The surface that the binder covered on its target, a general stress protein from Bacillales, was a largely hydrophobic patch formed by several strands and a neighbouring helix, with polar and charged residues around its rim. The binder was a 73-residue minibinder with three helices. Every structure and every effect on binding described here came from computation, not from experiment.

Target sequence: MNEQKIAKKVNEVLEGNRVGTLATVVNNKPHSRYMTFFSDEEGIALYTPTNINTHKAEEIEANPNVHVLLGYSGEGYGDQYLELSGTAVLRTGDQLKGRIWNDHMKEWFDGPNDPEYVVLEITPNEIRFMNEGEETPQTVQL

Starting binder sequence: QQEYEEDFFSFIRQQMRRMMRRLFREFFGEDEEEDGSGSEEEQELYRRALYALMYFPDFDEDEIALLLRRLRR

A model of the two together, with the target as the first chain:
């Protein structure tokens, strides 16, 4: 499966529900929370706006390994979802911050140039696609 | 479409209530309320936080705590 097809499948899952879980590792224990995820149209990475002053950001700097569960809504048969293992990097560049920014974030940050606003970029190394028309799981190594 | 949107907002409000109840206790203290209600400041902060979560869901406790500090400014 090429990256373009993978990116299309990831975007299809996000269109169903952008809220998912991010799991980080601290002291060899998982810690997770619900967050909103974004993707690029042609890329396979996930993005989530993040405040640099969170424990989540500190945990990722210490251990970049993360897991994402995304898409399942409980609406019944045919809910597409994915499980993603990957590595996370805190991005501070203005181009990416501006591209991910939207006005719904204005209560959280002073704008796309707010120094506390960073973008967590998650690069997958394995994605498992679920409920893909009965061909599940479909596992992709990257 | 409208039914789907109402279910999404119901989900957000439910998740919000669980997390916000805990964080409001930590942020304002447990004032079990000599009068039985929160202050107008607390109620306004709660409403603004609900609005923020409705349009950009993020249930990381650190993120919400930082949001509340920002809204009090």
């Amino acid at each position: 499966m090429n990256e373009q097809k993978i990116a299309k499948k990831v975007n299809e899952v996000l269109e169903g529900n952008r809220v998912g879980t991010l799991a980080t590792v601290v002291n060899n224990k998982p810690h997770s929370r619900y967050m909103t995820f974004f993707s690029d149209e042609e890329g396979i990475a996930l993005y989530t706006p993040t405040n640099i002053n969170t424990h989540k950001a500190e945990e990722i700097e210490a251990n970049p390994n993360v897991h994402v569960l995304l898409g399942y809504s409980g609406e019944g048969y045919g809910d597409q979802y994915l499980e993603l293992s990957g590595t996370a990097v805190l991005r501070t560049g203005d181009q990416l911050k501006g591209r991910i920014w939207n006005d719904h974030m204005k209560e959280w940050f002073d704008g796309p140039n707010d120094p506390e606003y960073v973008v967590l970029e998650i690069t997958p190394n394995e994605i498992r696609f679920m409920n893909e028309g009965e061909e599940t799981p479909q596992t992709v190594q990257l | 479409q409208q039914e789907y949107e109402e279910d999404f907002f119901s989900f957000i409000r439910q998740q919000m209530r669980r997390m916000m109840r805990r964080l409001f206790r930590e942020f304002f203290g447990e004032d079990e309320e000599e009068d039985g209600s929160g202050s107008e400041e607390e109620q306004e902060l709660y409403r603004r936080a609900l609005y923020a979560l409705m349009y950009f869901p993020d249930f990381d406790e650190d993120e919400i705590a930082l949001l509340l500090r920002r809204l009090r400014r």

In the starting model, the loop between the binder's second and third helices lay across the patch. Its Phe56 nestled among target Thr36, Phe38, Pro49, His104, Met105 and Trp108, while Pro57 and Phe59 made backbone hydrogen bonds with a target strand. At the rim, binder Asp60 and Glu63 paired with basic target residues, and Arg48, Arg70 and Arg73 with acidic ones. Each round mutated the best design so far, called the parent, and was judged against it.

Round 1 introduced Y55Q in the second helix, and the predicted effect on binding was positive. The tyrosine had rested against target His104; the glutamine kept that contact and added a hydrogen bond. Nearby, binder Tyr51 reached target Glu107, and the Phe56 backbone bonded to target Trp108, although Ala52 and Phe56 each lost some packing. A slimmer polar side chain may have let this region settle more comfortably. The mutation was carried forward.

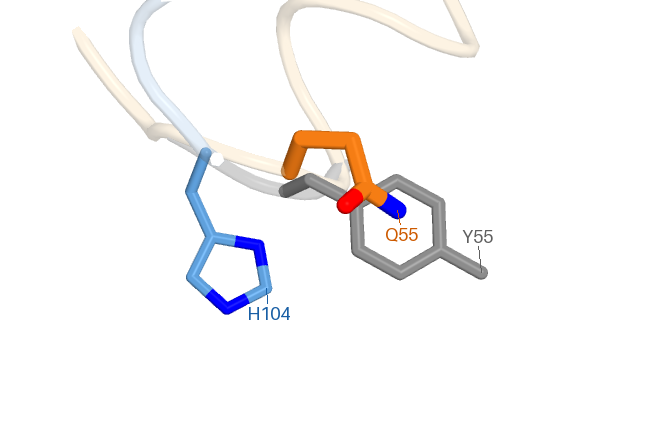
Y55Q beside target His104, with the old side chain in gray, the new one in orange and the target in blue. Only one of the repeated predictions is pictured each time, with dashes for its possible hydrogen bonds; only those that persist from model to model count as bonds in the text.

Round 2 made E63D in the third helix, under which the modelled interface became neither stronger nor weaker. The shorter acid kept the salt bridge to target Lys56 and the hydrogen bond to the Asn51 backbone. It exchanged packing against target Asn51 and Thr54 for a hydrogen bond to Thr50, apparently an even trade. The parent stayed.

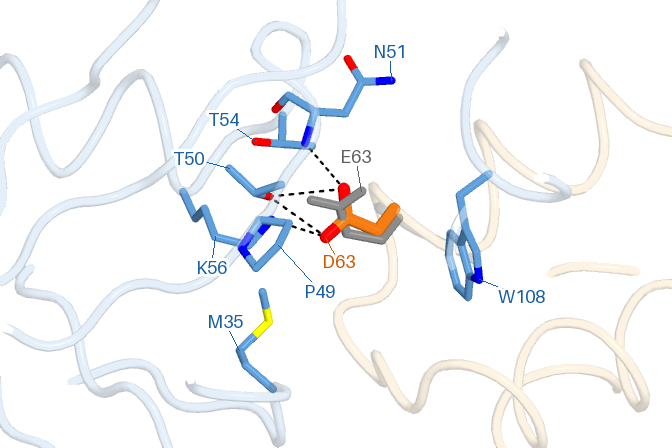
E63D with target Thr50, Asn51, Thr54 and Lys56.

Round 3 combined D58P, in the central loop, with E63D. Per the model, the pair probably lowered affinity greatly. Binder Asp58 had lain against target Trp108, but the variant could not be placed reliably, so its contacts were unknown. Because E63D alone had been tolerated, suspicion fell on the proline, whose ring restricts the backbone and may have distorted the loop. Neither mutation was kept.

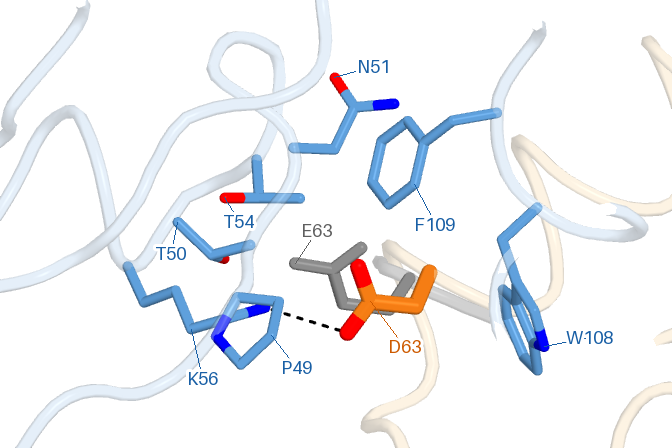
E63D, one of the paired mutations, near target Asn51, Lys56 and Trp108.

Round 4 paired E3D, near the amino terminus, with Y51V in the second helix. Their computed effect on binding was neutral. Binder Glu3 had sat near the like charge of target Glu75, and Tyr51 had touched target Glu107; neither replacement held a steady contact. Either both contacts mattered little, or relief from repulsion offset the lost packing. The parent was unchanged.

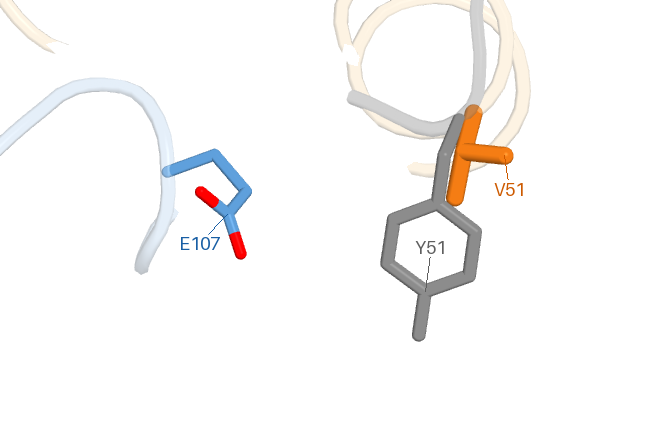
Y51V beside target Glu107.

Round 5 tested F8L in the first helix, and the interface was predicted to remain about as strong. The phenylalanine had leaned on target Asn17 and Val19, whereas the leucine only grazed Val19. The ring's extra reach seemed to contribute little in this parent, which was retained.

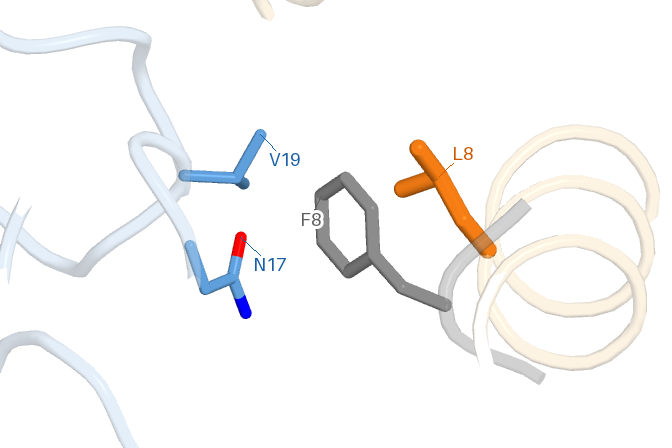
F8L next to target Asn17 and Val19.

Round 6 brought together F59T in the central loop and L66N in the third helix. According to the model, they probably raised affinity. Thr59 preserved the packing and backbone pairing with target Tyr34 and added another hydrogen bond to its backbone. Asn66 stayed against target Asn51 and replaced the leucine's packing on Asn53 with a hydrogen bond to that residue's backbone. The binder's first helix also gained contacts, Phe8 with target Tyr34 and Ser73, and Phe9 with Asn17, while some contacts with target Glu107 and Trp108 lapsed. Small polar side chains plausibly suited these exposed backbone groups, but neither mutation could be credited alone. Both entered the parent.

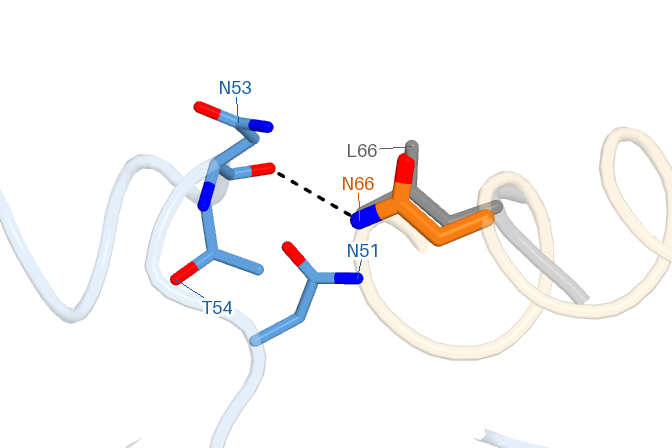
L66N alongside target Asn51, Asn53 and Thr54.

Round 7 joined Q55V to L67Q in the third helix. Under these mutations, the predicted interface became much weaker, and no dependable bound arrangement emerged. Valine could not reproduce the side-chain hydrogen bond from Gln55 to target His104, and glutamine put a polar group where Leu67 had covered target Glu107 and Trp108. Either change could have been responsible, and both were discarded.

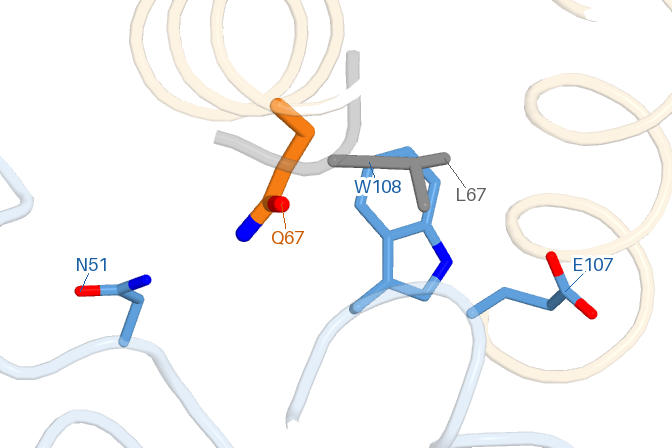
L67Q with target Asn51, Glu107 and Trp108.

Round 8 examined F56M in the central loop. Its predicted effect on binding was strongly negative. Phe56 had filled the hollow lined by target Thr36, Phe38, Pro49, Met105 and Trp108, and the variant had no convincing placement. A flexible methionine may be a less dependable anchor than a rigid ring, to a degree that depends on the surrounding sequence. Phenylalanine remained.

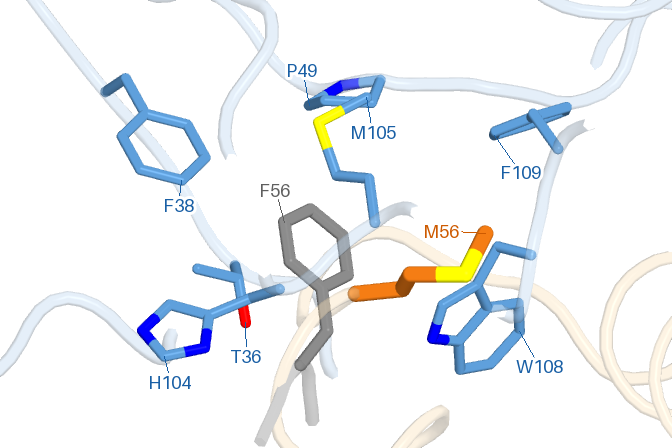
F56M, superimposed on the parent's pose, among target Thr36, Phe38, Pro49, Met105 and Trp108.

Round 9 restored the original tyrosine with Q55Y, which per the model probably lowered affinity. This time tyrosine, like glutamine, both touched and hydrogen-bonded to target His104, so that bond could not explain the preference. The losses lay elsewhere: binder Phe56 left target Pro49, and binder Asp7 and Phe8 lost contacts with target Gly74 and Ser73. The bulkier ring may have shifted the binder's seating. Gln55 was kept.

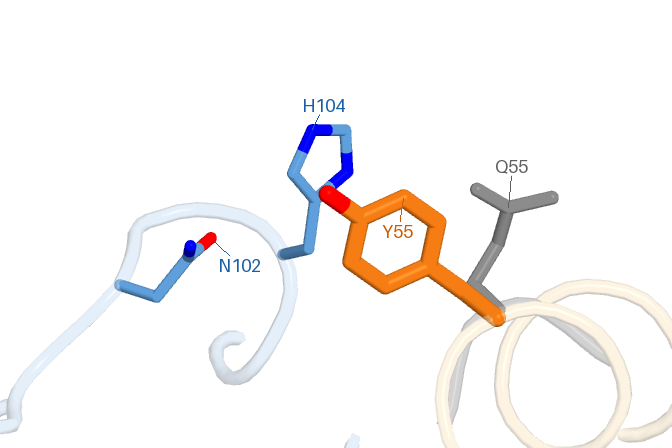
Q55Y near target Asn102 and His104.

Round 10 made L53I in the second helix, and the computed effect on binding was negative. Both isomers lay against target Trp108, and binder Asp58 regained contact with it, but the first helix lost packing against target Val19, Tyr34 and Gly74. Isoleucine branches closer to the backbone, which perhaps altered how the helices sat. The parent kept its leucine.

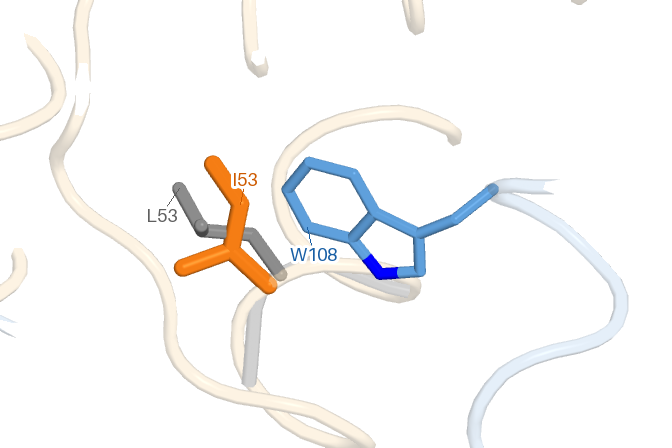
L53I against target Trp108.

Round 11 combined I12V in the first helix with L71H in the third, under which the modelled interface became far weaker. Val12 still touched target Tyr34, and His71 added a hydrogen bond to the existing contact with target Glu107. Elsewhere, binder Gln55 lost its bond to target His104, and binder Asp7 and Leu67 lost some packing. These modest changes did not account for so large a drop. Both mutations were dropped.

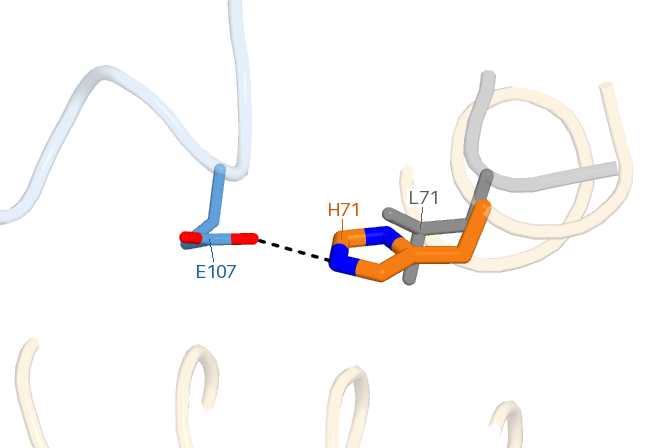
L71H beside target Glu107.

Round 12 placed D7P at the beginning of the first helix. The model indicated that it probably boosted affinity. The aspartate had touched target Gly74 while holding a negative charge close to Glu75. Proline kept the contact without the charge, and binder Glu6 gained packing and a hydrogen bond with target Ser73. Reduced repulsion was a likely cause, and proline is also well accommodated in a helix's first turn. This variant became the parent.

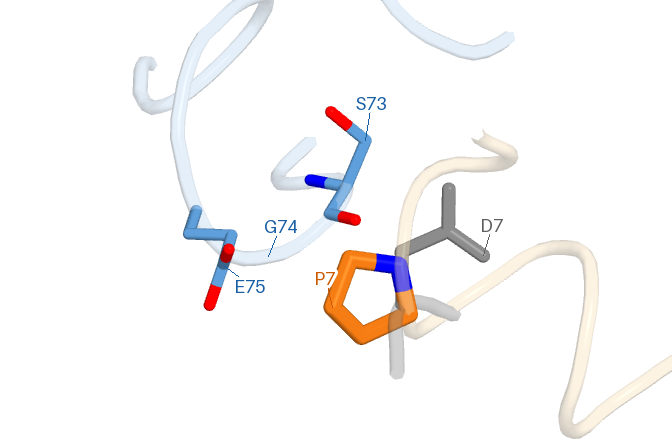
D7P facing target Ser73, Gly74 and Glu75.

Round 13 coupled L53V with F56M, and the expected effect on binding was strongly negative. Val53 still met target Trp108, and Met56 touched the same target residues as the phenylalanine, so the contacts offered no explanation. The result echoed those of L53I and of F56M alone, but the blame could not be divided. The parent stood.

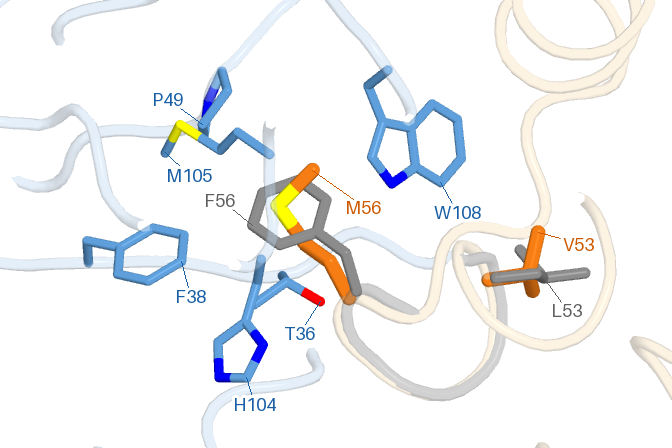
L53V and F56M with target Phe38, Pro49, Met105 and Trp108.

Round 14 paired F56M with E63D. Under this combination, the computed interface became neither stronger nor weaker. Met56 occupied the hollow without reaching target Pro49, Asp63 retained only the salt bridge to target Lys56, and binder Asp58 picked up target Met35. Methionine could evidently be tolerated in some settings, although the contacts did not reveal why. Neither mutation was adopted.

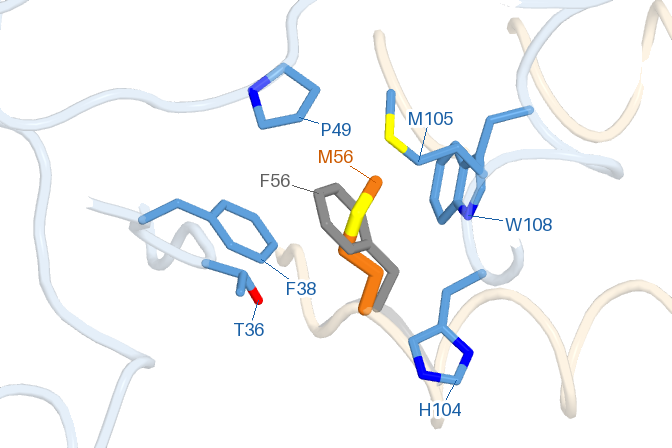
F56M amid target Thr36, Phe38, Met105 and Trp108.

Round 15 tried E6T, just before the first helix. Per the model, it probably did not alter affinity. Threonine gave up the glutamate's hydrogen bond to target Ser73 but rested against both Ser73 and Glu75, suggesting that the bond was dispensable. Glu6 stayed.

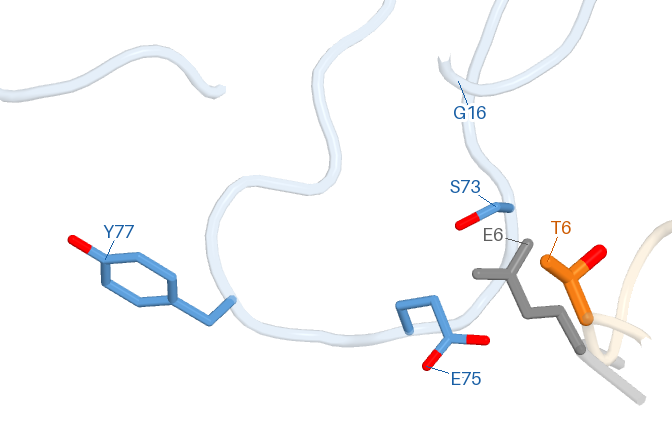
E6T near target Ser73 and Glu75.

Round 16 introduced E63R, and the predicted effect on binding was strongly negative. Glu63 had bonded to the backbone of target Asn51, touched Thr54 and paired with Lys56; the arginine variant found no reliable position on the target. Since aspartate had been tolerated here, the likely cause was a larger, positive side chain facing the lysine. The mutation was rejected.

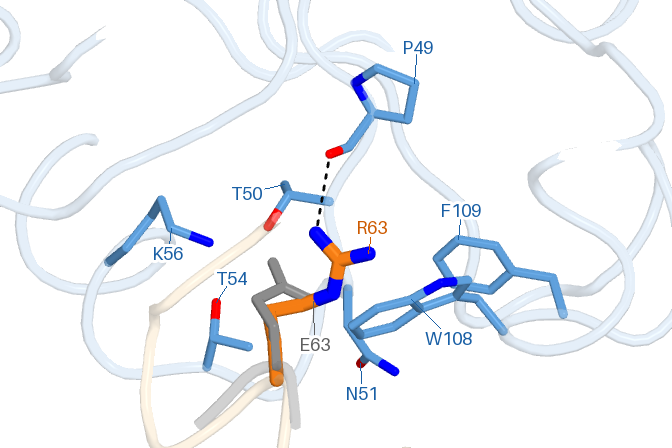
E63R with target Asn51, Thr54 and Lys56.

The best design was therefore the one from round 12, carrying D7P, Y55Q, F59T and L66N. It had a confidently modelled interface and was predicted to bind far better than the starting design.

Final binder sequence: QQEYEEPFFSFIRQQMRRMMRRLFREFFGEDEEEDGSGSEEEQELYRRALYALMQFPDTDEDEIANLLRRLRR

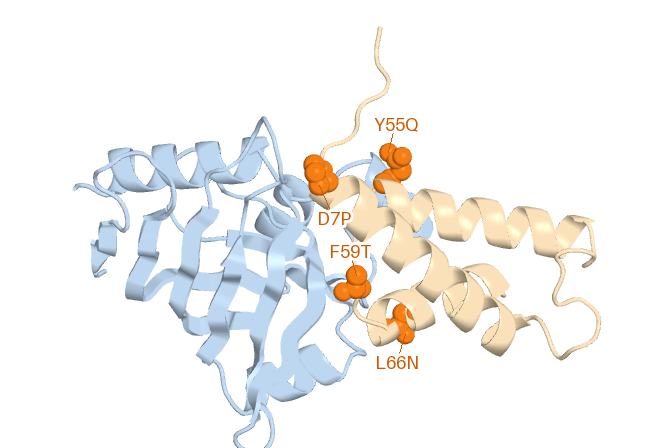
The whole final complex, with the target in pale blue, the binder in pale orange and the side chains changed from the start as orange spheres.

The predictions favored a binder with a hydrophobic centre: Phe56 in the hollow beside target Phe38 and Met105, supported by Leu53 and Leu67 against target Trp108. Beside this centre, binder Pro57 and Thr59 paired with the target's strand. Modestly sized polar residues were preferred at the edges, namely glutamine at binder position 55 and, tested only together, threonine at 59 and asparagine at 66. Position 63 called for an acid of either length opposite target Lys56, and position 7 did better with proline than with an acid near target Glu75. The salt bridges of binder Arg48, Asp60, Arg70 and Arg73 were present in the final model but were never tested.

The predictions argued against arginine at binder position 63, tyrosine at 55, branching near the backbone at 53 and probably proline at 58. Methionine at 56 was risky and never brought a gain, and the pairs Q55V with L67Q and I12V with L71H were also disfavored.